# Interface mutations in a minibinder against a Massilia DUF6438 protein

Target, a DUF6438 domain-containing protein from Massilia: MRSLSTWIFLTAALLLSACRDAGSIEQKRLKPFTDFDAFTIEQSACLFDCPAFEVKIFSDGRVRHSGPTFEHTGGSDESRIDRRGLTQIAQALRNASFDEIRDSYQEGADGCENTFTDMSTLSLSVSRGRGYRNKSVVLYTGCLGPTVPTERINTLIKDIDQVTGTGALLERRKQARQSGGGHSSTKNASTRS

Starting minibinder, 63 residues: SDPNKYLVVKIISKDGDTLTVHVYVKNKKTGEEEFIMEEEIEEKYLRESVDTLAKEIAEAQNQ

Modelled complex:
């Protein structure tokens, strides 16, 4: 019992120091948007004529469009952007303060004070590589509330679209279906109840 | 306003830029939905239309 309190106290101090060092392993570093591995926007289908697709931008400038909207093309919808385009992507992410947006806007706990049913879900993600902090945001577009950053996310998507040309590709797919396929117009004519 | 109640807006059809919707009040504790109305709203004013409806319905239900 003599000096056991002193030795226990010294042992506890050493263990506390070791615990502090171990805690740093759990934290991942943040790095600038100019140094991402990939940025991805995914949009799910909705009840109506919403495209369902993914656009992925890689750090080497490759841009890939994929998903159901692009499935029937038979080939890769890959294009390439230059360093200026990559800088514009990084600037769009900074302008949106993307790392500061919450991870989820899907449920009442997320601030969805009112809802629309059967709307698309947007998923946006930045991967930064091993040892760095990734960021993902999921926005159900039917989630309505004052804390839901719909306009900020829409502005980001618009800014990305100006670089990737996603909207023009989607419009060409829509026009090709209407003129070449001929069958999509019957779907739109019969939705009245 | 009742903190357990919120609007659920179901899109029934779309004709150009005009949406026909069904508006419900849902109780988040019980899950019960009460049909309130059918309404036409313009897609470009969707948020404003829902905000207006939410205020009007809340006022009507406090009577």
């Amino acid at each position: 019992m003599r000096s056991l309190s002193t030795w226990i106290f010294l042992t506890a101090a050493l263990l506390l120091s070791a615990c502090r060092d171990a805690g740093s392993i759990e934290q991942k570093r943040l790095k600038p948007f100019t140094d991402f591995d990939a940025f991805t926007i995914e949009q799910s289908a909705c009840l109506f004529d919403c495209p369902a697709f993914e656009v992925k931008i890689f750090s080497d400038g490759r841009v890939r469009h994929s998903g159901p909207t692009f499935e029937h093309t038979g080939g890769s919808d890959e294009s390439r952007i230059d360093r200026r385009g990559l800088t514009q992507i990084a600037q769009a992410l900074r302008n949106a303060s993307f790392d500061e947006i919450r991870d989820s806007y899907q449920e009442g706990a997320d601030g969805c004070e009112n809802t629309f049913t059967d709307m698309s879900t947007l998923s946006l993600s930045v991967s930064r590589g091993r040892g760095y902090r990734n960021k993902s945001v999921v926005l159900y577009t039917g989630c309505l509330g004052p804390t839901v950053p719909t306009e900020r996310i829409n502005t980001l998507i618009k800014d990305i679209d100006q670089v990737t040309g996603t909207g023009a590709l989607l419009e060409r797919r829509k026009q090709a279906r209407q003129s070449g396929g001929g069958h999509s117009s019957t779907k739109n004519a019969s939705t009245r109840s | 306003s009742d903190p357990n109640k919120y609007l659920v807006v179901k899109i029934i059809s779309k004709d150009g830029d005009t949406l026909t919707v069904h508006v419900y009040v849902k109780n988040k504790k019980t899950g019960e939905e009460e049909f309130i109305m059918e309404e036409e709203i313009e897609e470009k004013y969707l948020r404003e239309s829902v905000d207006t409806l939410a205020k009007e319905i809340a006022e009507a239900q406090n009577q």

The site consists mainly of target loops. The binder's first strand pairs with the backbone of target T115 and T117, while its side chains reach target N114, F116 and F48. The second and third strands also meet F116, and the binder's helix lies against target N114, F116, L144 and T150.

All structures and binding outcomes here are computed, and none is measured. Each mutant is made from and compared with the baseline, the best design up to that point.

## The first strand and its neighbors

Relative to the starting baseline, L to F at position 7 with K to S at position 14 weakens the predicted association. Binder L7 hydrogen-bonds through its backbone to target N114 and T115 and rests against N114, while binder K14 lies on target F48. The mutant cannot be placed reliably, and the effects of the two mutations cannot be separated.

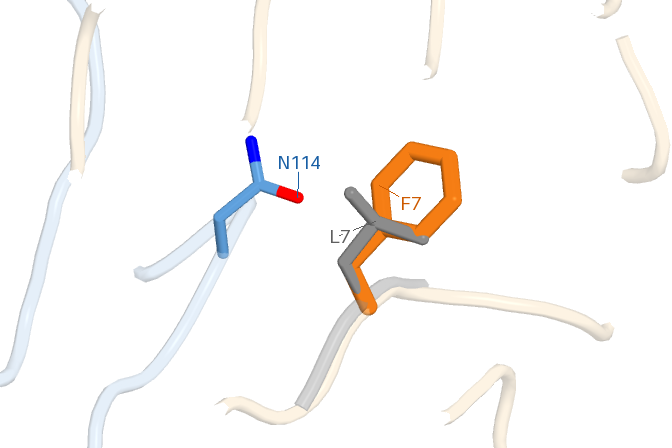
L to F at position 7 beside target N114, with the old side chain gray, the new one orange and the target blue. The close-ups each come from a single predicted structure, whose polar contacts are dashed; only those that persist from model to model count as bonds in the text.

With K to D at position 14 alone, affinity is expected to decrease. No dependable model shows what replaces the contact with target F48. Lysine can lay its long, positively charged side chain across an aromatic ring, a role that short, negative aspartate probably fills poorly.

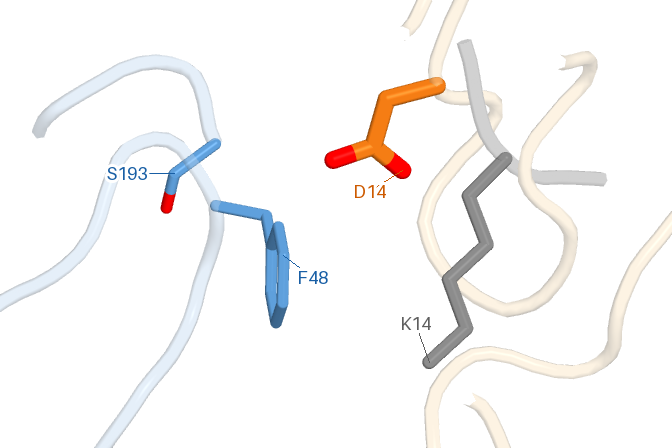
K to D at position 14, with target F48 and S193.

The next mutant carries V to T at position 9 and I to M at position 11, and predicted affinity worsens. Binder V9 pairs with the backbone of target T115 and T117 and touches F116, while binder I11 spans target F48 and F116. The new contacts are uncertain, but a hydroxyl beside F116 or the flexibility of methionine could each be a cost.

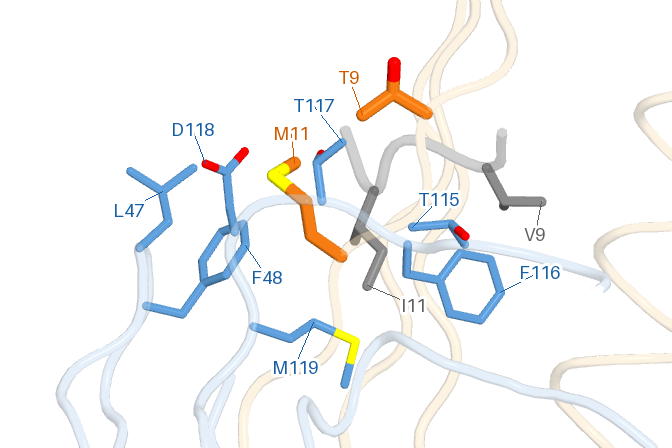
V to T at position 9 and I to M at position 11, near target F48, T115, F116 and T117.

The model suggests that V to A at position 9 with V to T at position 50 leaves affinity lower than before. Both valines contact target F116, and binder V50 also reaches target N114 and L144 from the helix. The mutant has no well-defined placement; a smaller, more polar cover for F116 is a plausible cause.

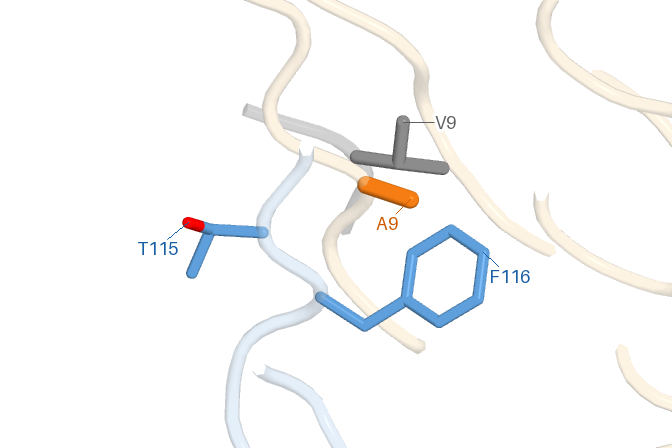
V to A at position 9, with target T115 and F116.

When V to E at position 9 and I to F at position 11 enter the baseline, predicted binding declines. A charge and a bulky ring replace aliphatic side chains that meet target F116 and, for position 11, F48. Either might disrupt this nonpolar patch, but the modelled complex is too uncertain to say which.

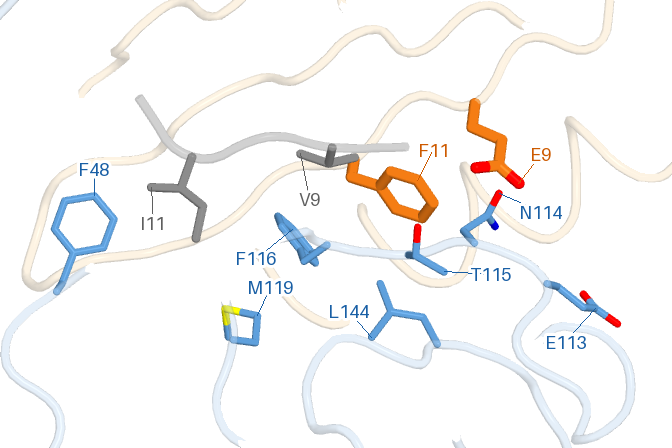
V to E at position 9 and I to F at position 11, overlaid on the earlier design's pose near target F48, N114 and F116.

## The aromatic patch and the helix

Relative to the baseline, L to Y at position 19 greatly strengthens the predicted association. Binder L19, on the second strand, makes no consistent target contact, whereas tyrosine reaches both target F48 and F116. Bridging these rings probably explains the gain, even though binder I41 loses contact with F116. This mutant becomes the baseline.

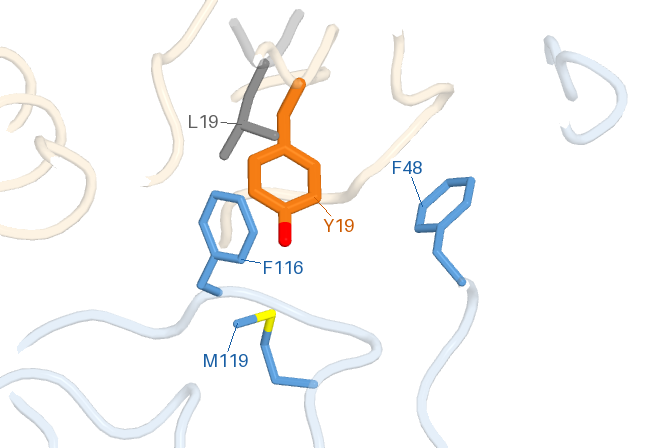
L to Y at position 19, with target F48, F116 and M119.

With V to L at position 21 and L to F at position 46, affinity is expected to decrease sharply. In the baseline, binder V21 touches target F116, and binder L46 sits against target F116 and L144. Both replacements are larger and may crowd this space, although no reliable complex confirms it.

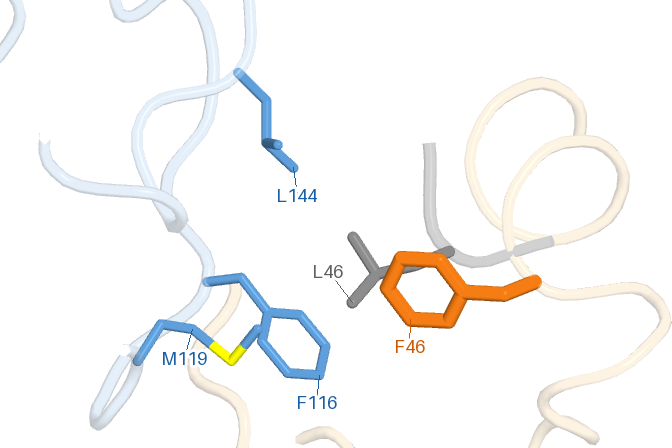
L to F at position 46, overlaid on the earlier design's pose with target F116, M119 and L144.

For K to V at position 14, predicted affinity worsens greatly. The lysine rests on target F48, and the valine mutant cannot be positioned with confidence. Together with the aspartate result, this suggests that the position needs reach, positive charge or both.

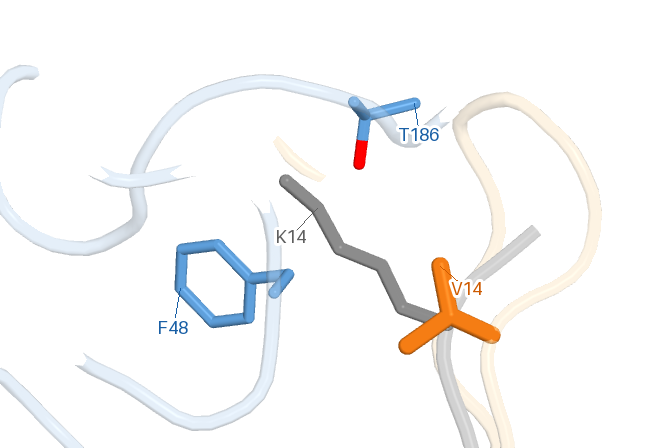
K to V at position 14, with target F48 and T186.

The model suggests that R to L at position 47 leaves affinity far lower than before. In this baseline, binder R47 lies against target T150 and hydrogen-bonds to it. A leucine side chain cannot form that bond, which may contribute, but the mutant's contacts are unresolved.

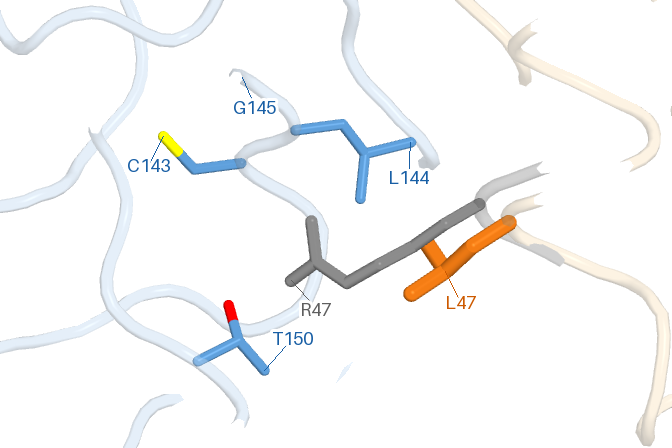
R to L at binder position 47, overlaid on the earlier design's pose with target C143, L144, G145 and T150.

## The polar end of the site

When Y to K at position 6 and Y to M at position 19 are introduced, predicted binding improves. Binder Y6 only grazes target E113, N114 and T115, whereas lysine settles against E113 and N114 and hydrogen-bonds to T115. Its charge may also suit the acidic E113. Binder M19 keeps target F116 but gives up F48; binder I41 regains F116, and binder I11 loses a contact with target L47. Neither mutation is isolated, and both pass into the baseline.

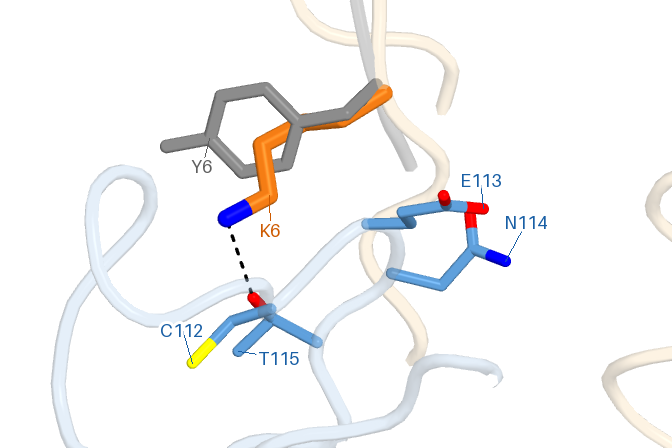
Y to K at position 6, with target C112, E113, N114 and T115.

Relative to that baseline, K to I at position 6 greatly weakens the predicted association. Isoleucine can supply neither the side-chain hydrogen bond to target T115 nor a positive charge near target E113, and no credible binding arrangement emerges. This polar stretch appears to favor a long side chain with a polar tip.

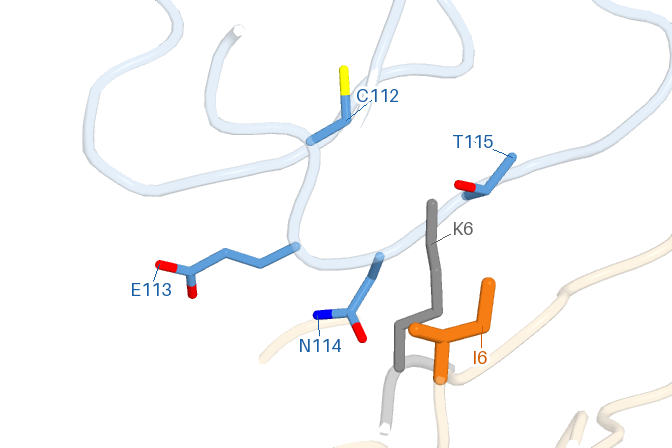
K to I at position 6, with target C112, E113, N114 and T115.

## The strand pairing and the packing around it

With V to S at position 9 and I to V at position 11, affinity is expected to fall steeply. Both mutations trim side chains that touch target F116, with position 11 also meeting target F48. Reduced nonpolar packing is a likely reason, though the mutant's placement is uncertain.

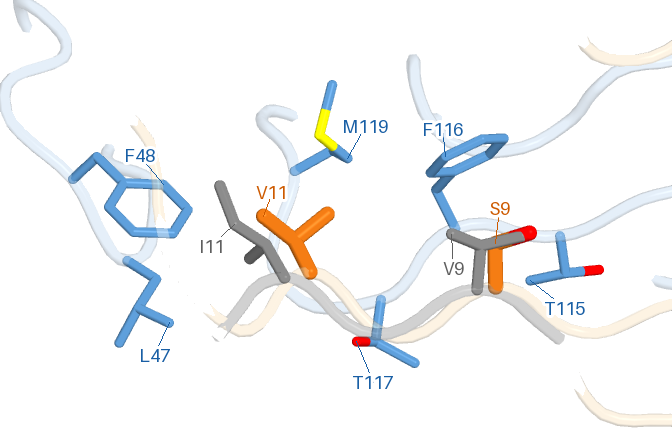
V to S at position 9 and I to V at position 11, near target L47, F48, F116 and T117.

For I to L at position 11 with L to V at position 46, predicted affinity is roughly maintained. Binder L11 still meets target F48 and F116. The shorter binder V46 keeps F116 but loses target M119 and L144, and binder R47 no longer rests against target L144 and T150. The contacts do not explain why these losses cost so little. The baseline is unchanged.

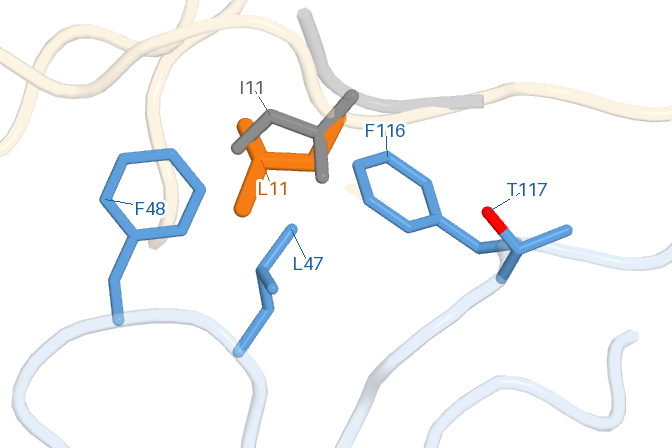
I to L at position 11, with target L47, F48, F116 and T117.

The model suggests that I to P at position 11 with L to I at position 46 leaves affinity far higher than before. Proline retains target F48 and F116 and adds target L47 and T117. Binder I46 keeps target F116 and M119 but loses L144, while binder M19 now reaches target F48. The compact proline ring may fit closely between the target loops, but the gain belongs to the pair, and both mutations are carried forward.

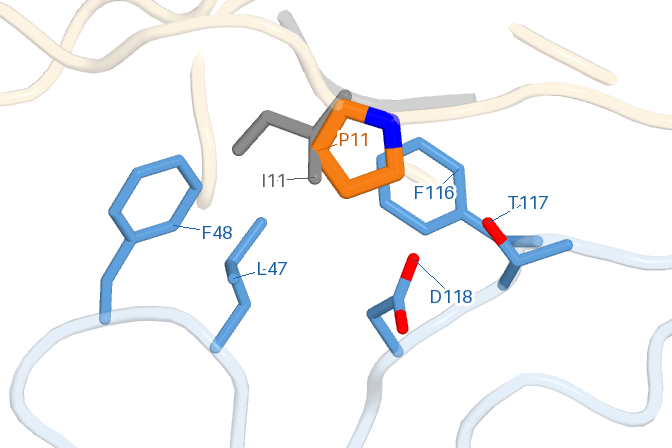
I to P at position 11, with target L47, F48, F116, T117 and D118.

When K to N at position 14 and M to K at position 19 are introduced, predicted binding declines. Both new residues still touch target F48, but position 19 loses target F116 and binder P11 loses target T117. A charge at 19 may suit the aromatic patch poorly, and the shorter, neutral residue at 14 may also contribute.

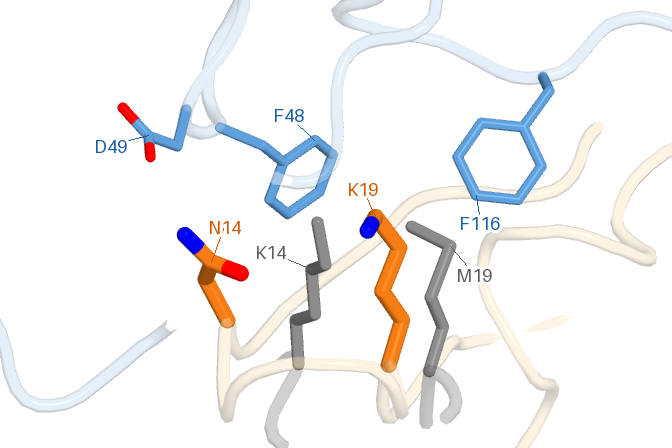
K to N at position 14 and M to K at position 19, with target F48, D49 and F116.

Relative to the baseline, L to H at position 7 with V to Q at position 9 greatly weakens the predicted association. Backbone pairing with target T115 and T117 persists, and binder Q9 still touches target F116. However, the binder shifts: its H7 lacks leucine's hydrogen bond and packing with target N114, and its K6 loses both a hydrogen bond to the target C112 backbone and contact with E113 and N114. Strand pairing alone seems insufficient to hold the binder in position.

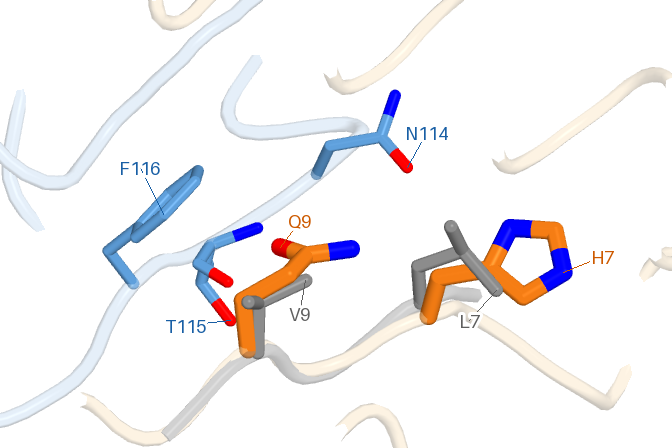
L to H at position 7 and V to Q at position 9, with target N114, T115 and F116.

## The whole interface

The best design carries Y to K at position 6, I to P at position 11, L to M at position 19 and L to I at position 46. It is predicted to bind far better than the start, with a confidently modelled interface.

Final sequence: SDPNKKLVVKPISKDGDTMTVHVYVKNKKTGEEEFIMEEEIEEKYIRESVDTLAKEIAEAQNQ

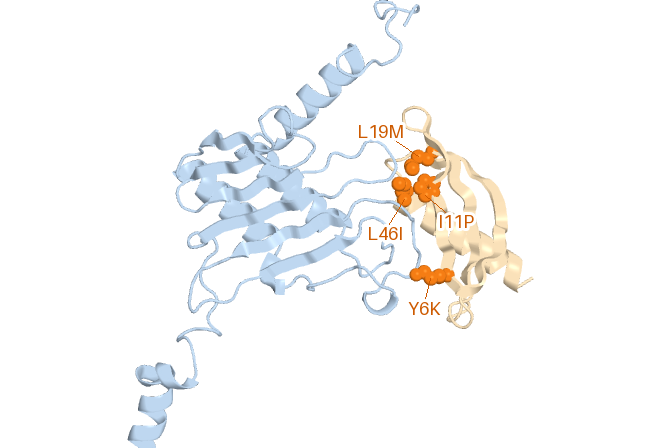
The final complex, with the target pale blue, the binder pale orange and side chains that differ from the start as orange spheres.

The predictions favor a binder strand paired with target T115 and T117, and nonpolar side chains surrounding target F116. Binder V9, P11, M19, V21, I41 and I46 form that enclosure, with P11 and I46 favored as a pair. Position 19 does best with an uncharged side chain that can reach both target F48 and F116, such as methionine or tyrosine. Alongside, binder L7 and V50 rest on target N114, with V50 also covering target L144.

At the edges, the predictions favor lysine at binder position 6, near target E113 and T115, and at position 14, against target F48. Arginine is preferred to leucine at binder position 47, although it has no steady target contact in the final design.

Single mutations argue against isoleucine at 6 and against aspartate or valine at 14. Paired mutations argue, less directly, against aromatic residues at 7, smaller or polar residues at 9, lysine at 19, threonine at 50, and enlarging 21 and 46 together.